The target is a DUF1579 domain-containing protein from Actinomycetota, possibly just one domain of it.

Target sequence: MPDDASALEPLIGTWDIEASAPGGEWSGTGRTTFEWLLGHAFVLERSAVDHPDAPDSHAVVAPAAEGHGWTQHYFDSRGVVRLYEMGFDGREWTLLRRTPDFSPLSFHQRYVGTFSEDGGVIDGQWEMSDDGAEWRSDFRLTYRRVR

Starting nanobody, numbered sequentially along the chain: QVQLQESGGGLVAAGGSLRLSCAASGNISIIQIYGWYRQAPGKERELVASITFDGYTKYADSVKGRFTISRDNAKNTVYLAMASLKPEDTAVYYCAASVSDSIWALIGFEGAYNYWGQGTQVTVSS

Backbone model:
Amino acid sequence: MPDDASALEPLIGTWDIEASAPGGEWSGTGRTTFEWLLGHAFVLERSAVDHPDAPDSHAVVAPAAEGHGWTQHYFDSRGVVRLYEMGFDGREWTLLRRTPDFSPLSFHQRYVGTFSEDGGVIDGQWEMSDDGAEWRSDFRLTYRRVR
Amino acid sequence: QVQLQESGGGLVAAGGSLRLSCAASGNISIIQIYGWYRQAPGKERELVASITFDGYTKYADSVKGRFTISRDNAKNTVYLAMASLKPEDTAVYYCAASVSDSIWALIGFEGAYNYWGQGTQVTVSS
């Protein structure tokens, strides 16, 4: 049985995002919205970085075809298309990509984020792995709810 | 470690062309984005062009239509073909590489680039 989409309610809304190097060498900002799509069947994510030359992105979160959890289907204006396994338990949000898809990479990707108790902050980071076992930081990505 | 070595710089008349090369060696399989930067005397270093592993490119507005970034994965080499050169293009040109696939590296945050070459001088005479 697919998971109930209502479990994703804590994501719904508008968030300011901040990305930064693990060592603080750079930082950047943007905006992400999550909204219900086709009733409550899916969640639509729209993201934009605060830079005129940055690609915008959309993603659709759908129930996983098998087992538990979700799939995030990611698209951006470069023509990149990627699929992530998505987990969410109300506190920890994970995205994982290990299998070649439409826009392959030479490494695996993972996001791990933790919601604050009031649900207003997601503090997390993107990571990379060559083998799927040892992971290194790529960049931090924090979401702060606007409303 | 990754090493980057530029070549192809020199003196050229306005309206002329040059092609810069950047040979990458070492543990290059981890590189996701290459960029060309330039720094004119007394100016901050700026991104000229970048290219991702899968071939997506981005250019500074000042060079669009005149410069082309490309890569040859078999030779581990990145090129910057420069045409219709202007005196304002005079600068030291640097090859740089990032291990990140993030849009932050693509749009030219210098701190997102992990490896840098030593630079090659391009001088465009009027």
């Amino acid at each position: 049985m697919p998971d109930d989409a209502s479990a994703l309610e804590p994501l719904i809304g508008t968030w300011d995002i901040e990305a930064s190097a693990p060592g603080g060498e750079w930082s950047g900002t943007g905006r992400t919205t999550f909204e219900w799509l086709l009733g409550h069947a899916f969640v639509l994510e729209r993201s934009a970085v605060d830079h005129p030359d940055a690609p915008d992105s959309h993603a659709v979160v759908a129930p996983a075809a098998e087992g538990h959890g979700w799939t995030q289907h990611y698209f951006d204006s470069r023509g990149v298309v990627r699929l992530y396994e998505m987990g969410f338990d109300g506190r920890e949000w994970t995205l994982l990509r290990r299998t070649p898809d439409f826009s392959p990479l030479s490494f695996h990707q993972r996001y791990v984020g933790t919601f604050s108790e009031d649900g207003g902050v997601i503090d997390g980071q993107w990571e990379m792995s060559d083998d799927g076992a040892e992971w290194r930081s790529d960049f931090r990505l924090t979401y702060r709810r606007v409303r | 470690q990754v090493q980057l070595q530029e070549s192809g710089g020199g003196l050229v008349a306005a309206g002329g062309s040059l092609r810069l090369s950047c040979a990458a060696s070492g543990n290059i399989s981890i590189i996701q984005i290459y960029g060309w930067y330039r720094q004119a005397p007394g100016k901050e270093r700026e991104l000229v062009a970048s290219i991702t592993f899968d071939g997506y490119t981005k250019y500074a507005d000042s060079v669009k239509g005149r410069f082309t970034i490309s890569r040859d994965n078999a030779k581990n080499t990145v090129y910057l073909a420069m045409a219709s050169l202007k005196p304002e293009d005079t600068a030291v040109y640097y090859c740089a590489a990032s291990v990140s696939d993030s849009i932050w590296a693509l749009i030219g945050f210098e701190g997102a680039y992990n490896y840098w070459g030593q630079g090659t001088q391009v001088t465009v005479s009027s």

All structures and outcomes here are computed by structure prediction, and none is measured in an experiment.

What happens with F53I/S102T/I103T? In the binder's CDR2, F53 grazes target P104, while in CDR3, S102 rests on target F139 and I103 on target V49 and P55. The variant ranks lower than the start, and the model cannot place it with confidence. A polar threonine may suit the nonpolar V49 and P55 poorly, but any of the three substitutions could be responsible.

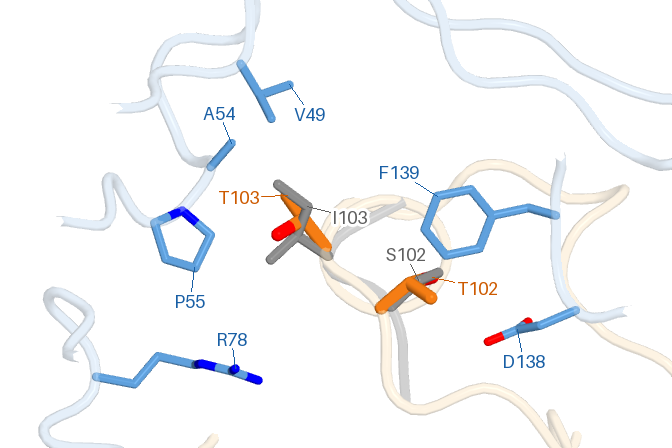
Binder I103T and S102T near target V49, P55 and F139, with old side chains in gray, new ones in orange and target residues in blue. Here and below, any dashes link polar atoms that lie close in one sampled model; the text counts only contacts that most of the models share.

How does the starting design respond to L106F, where a CDR3 leucine lies against target P55? Predicted affinity is higher, making this the best design so far. The phenylalanine keeps P55 and also reaches target R78, probably because a broad ring can lie along an arginine side chain. Elsewhere, binder F53 settles against target P104 and binder Y56 against target G79, while binder D101 leaves target L105.

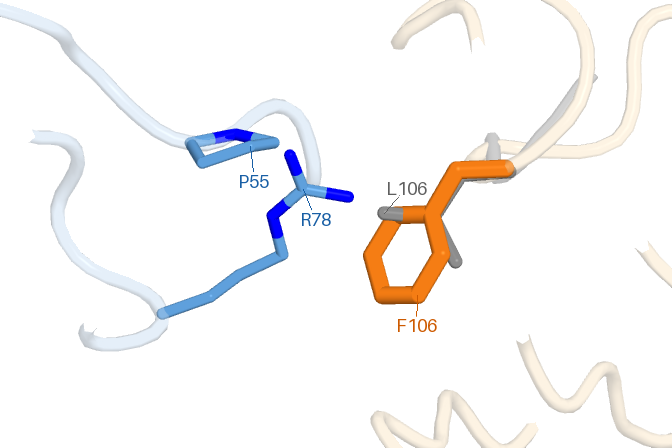
Binder L106F beside target P55 and R78.

What about S100T/S102K/F106L, all in CDR3? Binder S100 hydrogen-bonds to target D138, S102 touches target F139, and F106 spans target P55 and R78. This step ranks far lower and yields no reliable complex. The starting design held a pose with leucine at 106, so the reversion seems an incomplete explanation, and the larger replacements for the serines may fit badly.

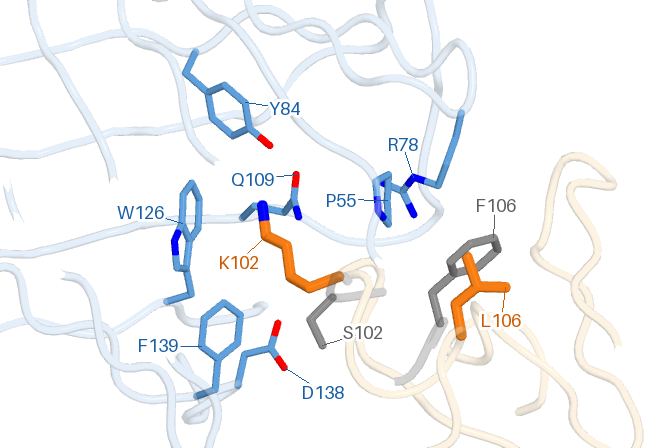
Binder S102K and F106L with target P55, R78 and F139.

Where does D101A/W104F lead? In CDR3, D101 forms a salt bridge with target R82 and a hydrogen bond with target Q109, but also sits near the like charge of target D138. Binder W104 covers target A19, W26, G28, V49 and F139. The pair ranks higher and is carried forward.

Binder A101 now nestles against target F107 and M128, and its backbone hydrogen-bonds to D138. Binder F104 keeps the tryptophan's partners except F139. Binder Q32 also gains target M128, and the backbone of binder V99 bonds to target R136. Relief of the repulsion between acids may outweigh the lost salt bridge, although neither substitution is tested alone.

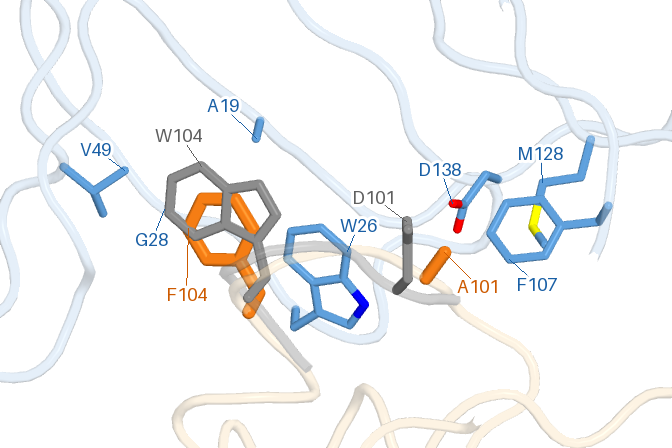
Binder W104F and D101A among target A19, W26, G28, V49, F107, M128 and D138.

How does F53H/I107Y/G111N fare? Binder F53 now leans on target S106. In CDR3, I107 sits against target H51, D53 and A54, and G111 skims target E25 and W26. Predicted affinity is much lower, with no trustworthy pose to inspect. Tyrosine could be too large for that target loop, or CDR3 could need the flexibility of its glycine.

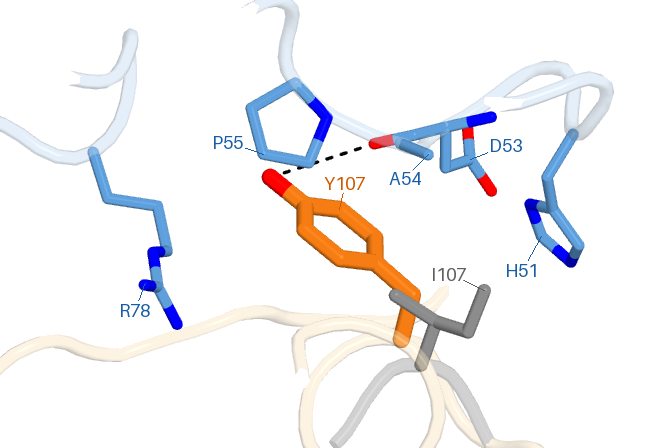
Binder I107Y next to target H51, D53 and A54.

What follows from I30L/F109L/A112P? I30 in CDR1 has only a faint contact with target R136, while in CDR3, F109 meets target W26 and H51, and A112 meets W26. The design ranks far below the best design so far, and its placement is uncertain. Proline restricts the backbone and might distort CDR3, though its effect cannot be separated from the others.

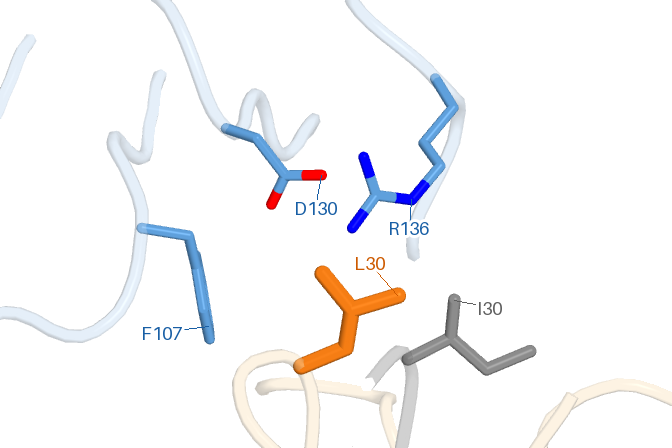
Binder I30L near target F107, D130 and R136.

What comes of F106W/I107L/F109Y? At this point binder F106 lies along target R78, I107 against target H51, D53 and A54, and F109 against target W26 and H51. Predicted affinity is higher, and these substitutions join the best design so far.

Binder W106 and L107 keep the same partners, Y109 keeps H51 but leaves W26, and the backbone bond from binder V99 to target R136 disappears. These contacts do not explain the gain. A wider ring against the arginine or a better-fitting leucine are possibilities.

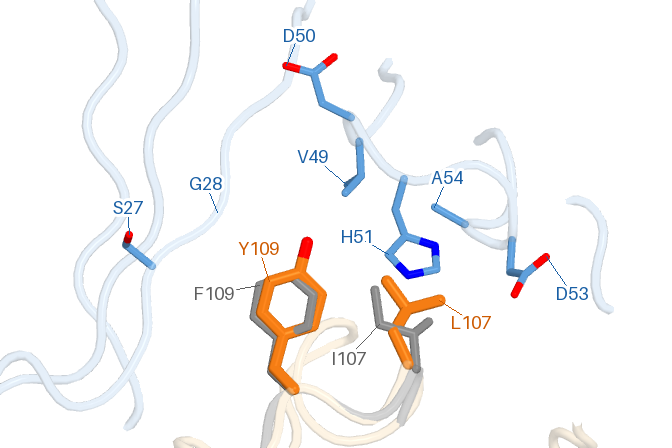
Binder I107L and F109Y by target H51, D53 and A54.

What is the effect of F53S/Y109N, given that binder F53 rests on target S106 and F107, and Y109 on target H51? It ranks lower. The serine only brushes its neighbors, and the asparagine trades H51 for target W26, while binder V99 regains its bond to target R136. Each site loses an aromatic surface, and either loss might matter.

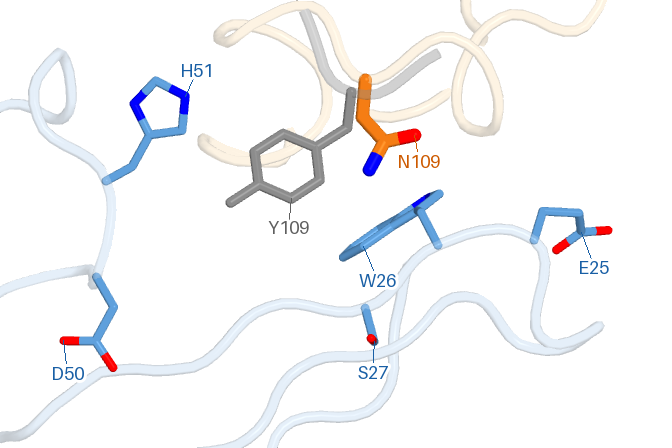
Binder Y109N with target W26, S27 and H51.

And if the same two residues, facing target S106, F107 and H51, are changed by F53L/Y109L? Predicted affinity is essentially unchanged, and the best design so far stays. Binder L53 lightly touches target L105 and F107, and L109 skims target W26, S27, G28 and H51. Binder D54 gains target P104 and L105, and binder Y56 gains target G79, which may compensate. Neither ring appears indispensable when leucine takes its place.

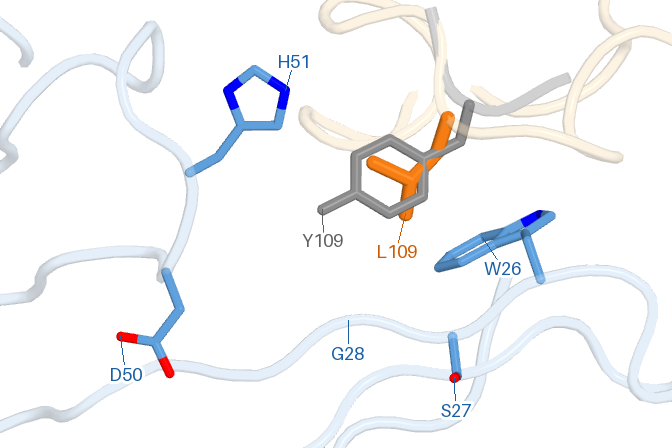
Binder Y109L alongside target W26, S27, G28 and H51.

What does S100R do, replacing the binder serine that hydrogen-bonds to target D138? The ranking is much lower. The arginine still lies against D138, but the hydrogen bond is gone and no salt bridge replaces it. Opposite charges need suitable geometry to pair, and this spot probably has room only for a short side chain.

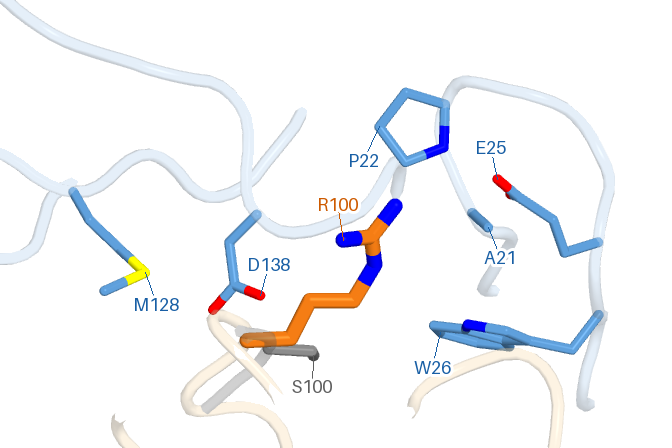
Binder S100R near target W26, M128 and D138.

What about Y109D alone, at the tyrosine that touches target H51? Predicted affinity is lower. The aspartate finds no lasting partner, and the salt bridge between binder K58 and target D53 is lost. New contacts from binder F104 to target T29 and F139, and from binder A105 to target W26, do not make up the difference. A short, charged side chain probably cannot cover H51, and the acidic target D50 nearby may repel it.

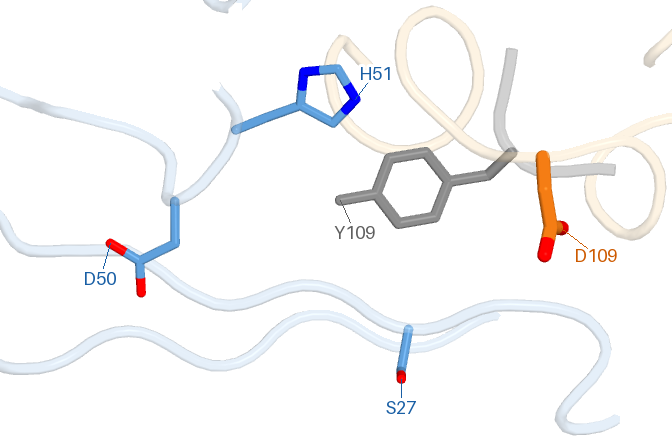
Binder Y109D beside target S27, D50 and H51.

How does I28V/I33V/F53S compare? Neither CDR1 isoleucine has a stable contact with the target, whereas binder F53 meets target S106 and F107. The variant ranks about level with the best design so far and is not kept. None of the new residues holds on to the target. This suggests that the ring at 53 contributes little, and points to Y109N as the likelier cause of the drop with F53S/Y109N.

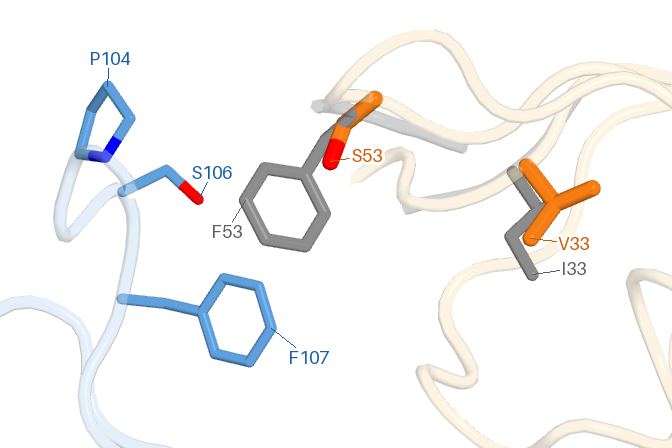
Binder F53S and I33V with target P104, S106 and F107.

What happens under F53W/D54N/S100R? Binder F53 contacts target S106 and F107, its neighbor D54 forms a salt bridge with target R82, and S100 bonds to target D138. Predicted affinity is far lower, and the model settles on no dependable arrangement. S100R already causes a large drop alone, so this step says little about the tryptophan or the value of the salt bridge.

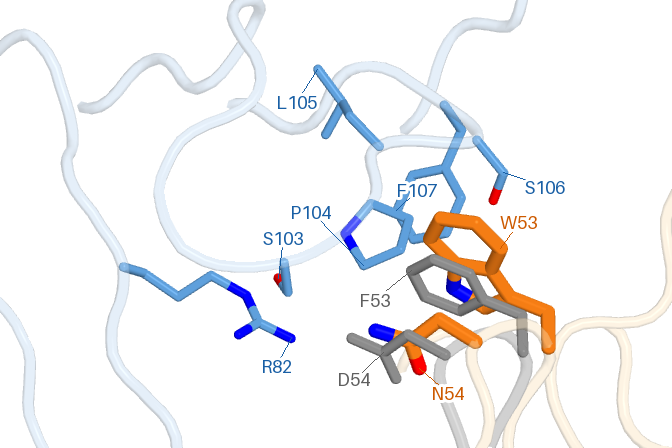
Binder F53W and D54N, laid onto the earlier design's pose, near target R82, S106 and F107.

How does F53S/Y109D turn out, with the binder's phenylalanine on target S106 and F107 and its tyrosine on target H51? The combination ranks lower. Binder S53 makes a hydrogen bond to target S106, but D109 only grazes target W26, and binder K58 no longer lies against target D53. The result resembles Y109D alone, so the aspartate is the probable cause.

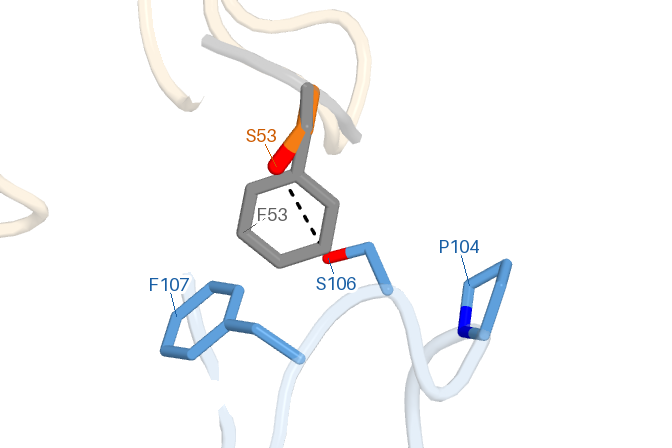
Binder F53S facing target P104, S106 and F107.

What does S102Y/I103N bring, where binder S102 sits against target W26 and F139, and I103 against target P55? It ranks much lower, without a credible pose. Tyrosine may crowd the space between the target's rings, and asparagine may be too polar for the proline. Earlier substitutions at these positions fit that reading, but none is isolated.

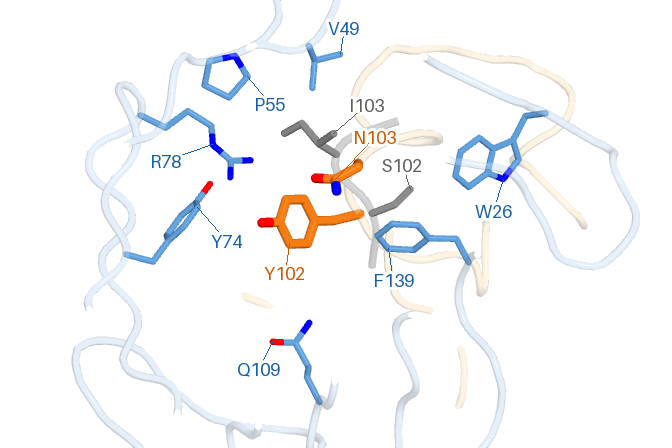
Binder S102Y and I103N, laid onto the earlier design's pose, among target W26, P55 and F139.

Where does Y56R/F104L leave the design? Y56 in CDR2 lies on target R78 and V80, and binder F104 covers target A19, W26, G28 and V49. Predicted affinity is far lower, and the complex cannot be modelled confidently. The new arginine could be repelled by target R78, and leucine lacks the flat face of phenylalanine. Either or both may be responsible.

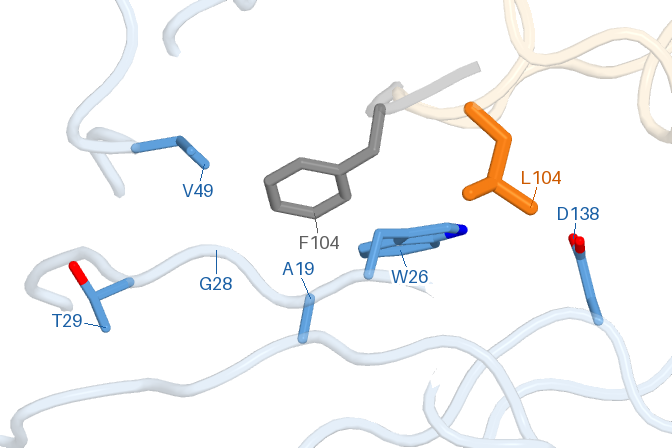
Binder F104L over target A19, W26, G28 and V49.

What about F104I by itself, on that same patch of target A19, W26, G28 and V49? It ranks far lower, with no well-defined pose. Isoleucine is also hydrophobic, so shape is the likely issue. The small target A19 and G28 presumably leave a flat floor that suits phenylalanine or tryptophan better than a branched side chain.

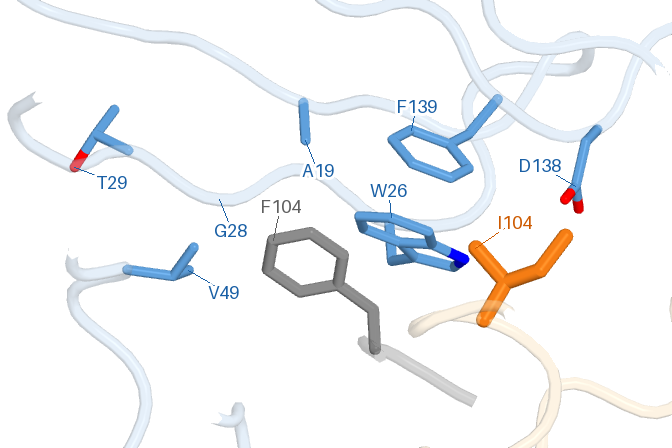
Binder F104I with target A19, W26, G28 and V49.

The best design overall carries D101A/W104F/L106W/I107L/F109Y. It ranks far higher than the start, and its interface is predicted with confidence.

Final sequence: QVQLQESGGGLVAAGGSLRLSCAASGNISIIQIYGWYRQAPGKERELVASITFDGYTKYADSVKGRFTISRDNAKNTVYLAMASLKPEDTAVYYCAASVSASIFAWLGYEGAYNYWGQGTQVTVSS

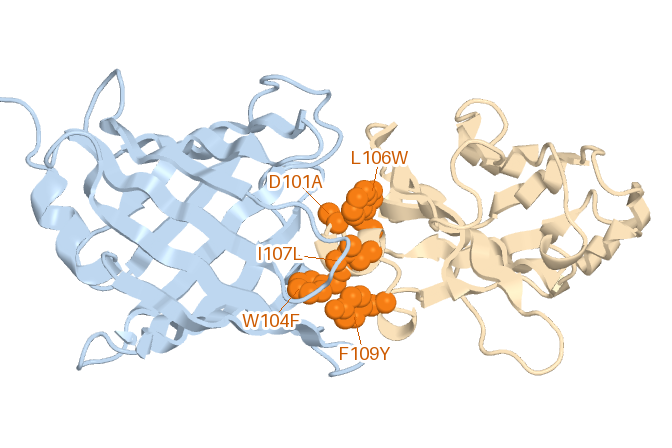
The whole final complex, with the target in pale blue, the binder in pale orange and side chains that differ from the start as orange spheres.

The predictions favor an interface carried mainly by CDR3. Single substitutions give the clearest guidance: an aromatic ring at binder 104 over target A19, W26, G28 and V49, another at 106 along target R78, serine at 100 to bond with target D138, and a sizeable uncharged residue at 109 beside target H51. Combined substitutions suggest, less firmly, alanine at binder 101 against target F107 and M128, a small residue at 102, and aliphatic side chains at 103 and 107 against the target loop from H51 to P55.

In CDR2, the favored design keeps Y56 on target R78 and V80, along with salt bridges from D54 to target R82 and from K58 to target D53, although their individual worth is untested. Binder positions 28, 33 and 53 appear more forgiving. The predictions argue against arginine at binder 100, branched aliphatic residues at 104 and short polar or acidic residues at 109, and they suggest caution with bulk at 102 or polarity at 103.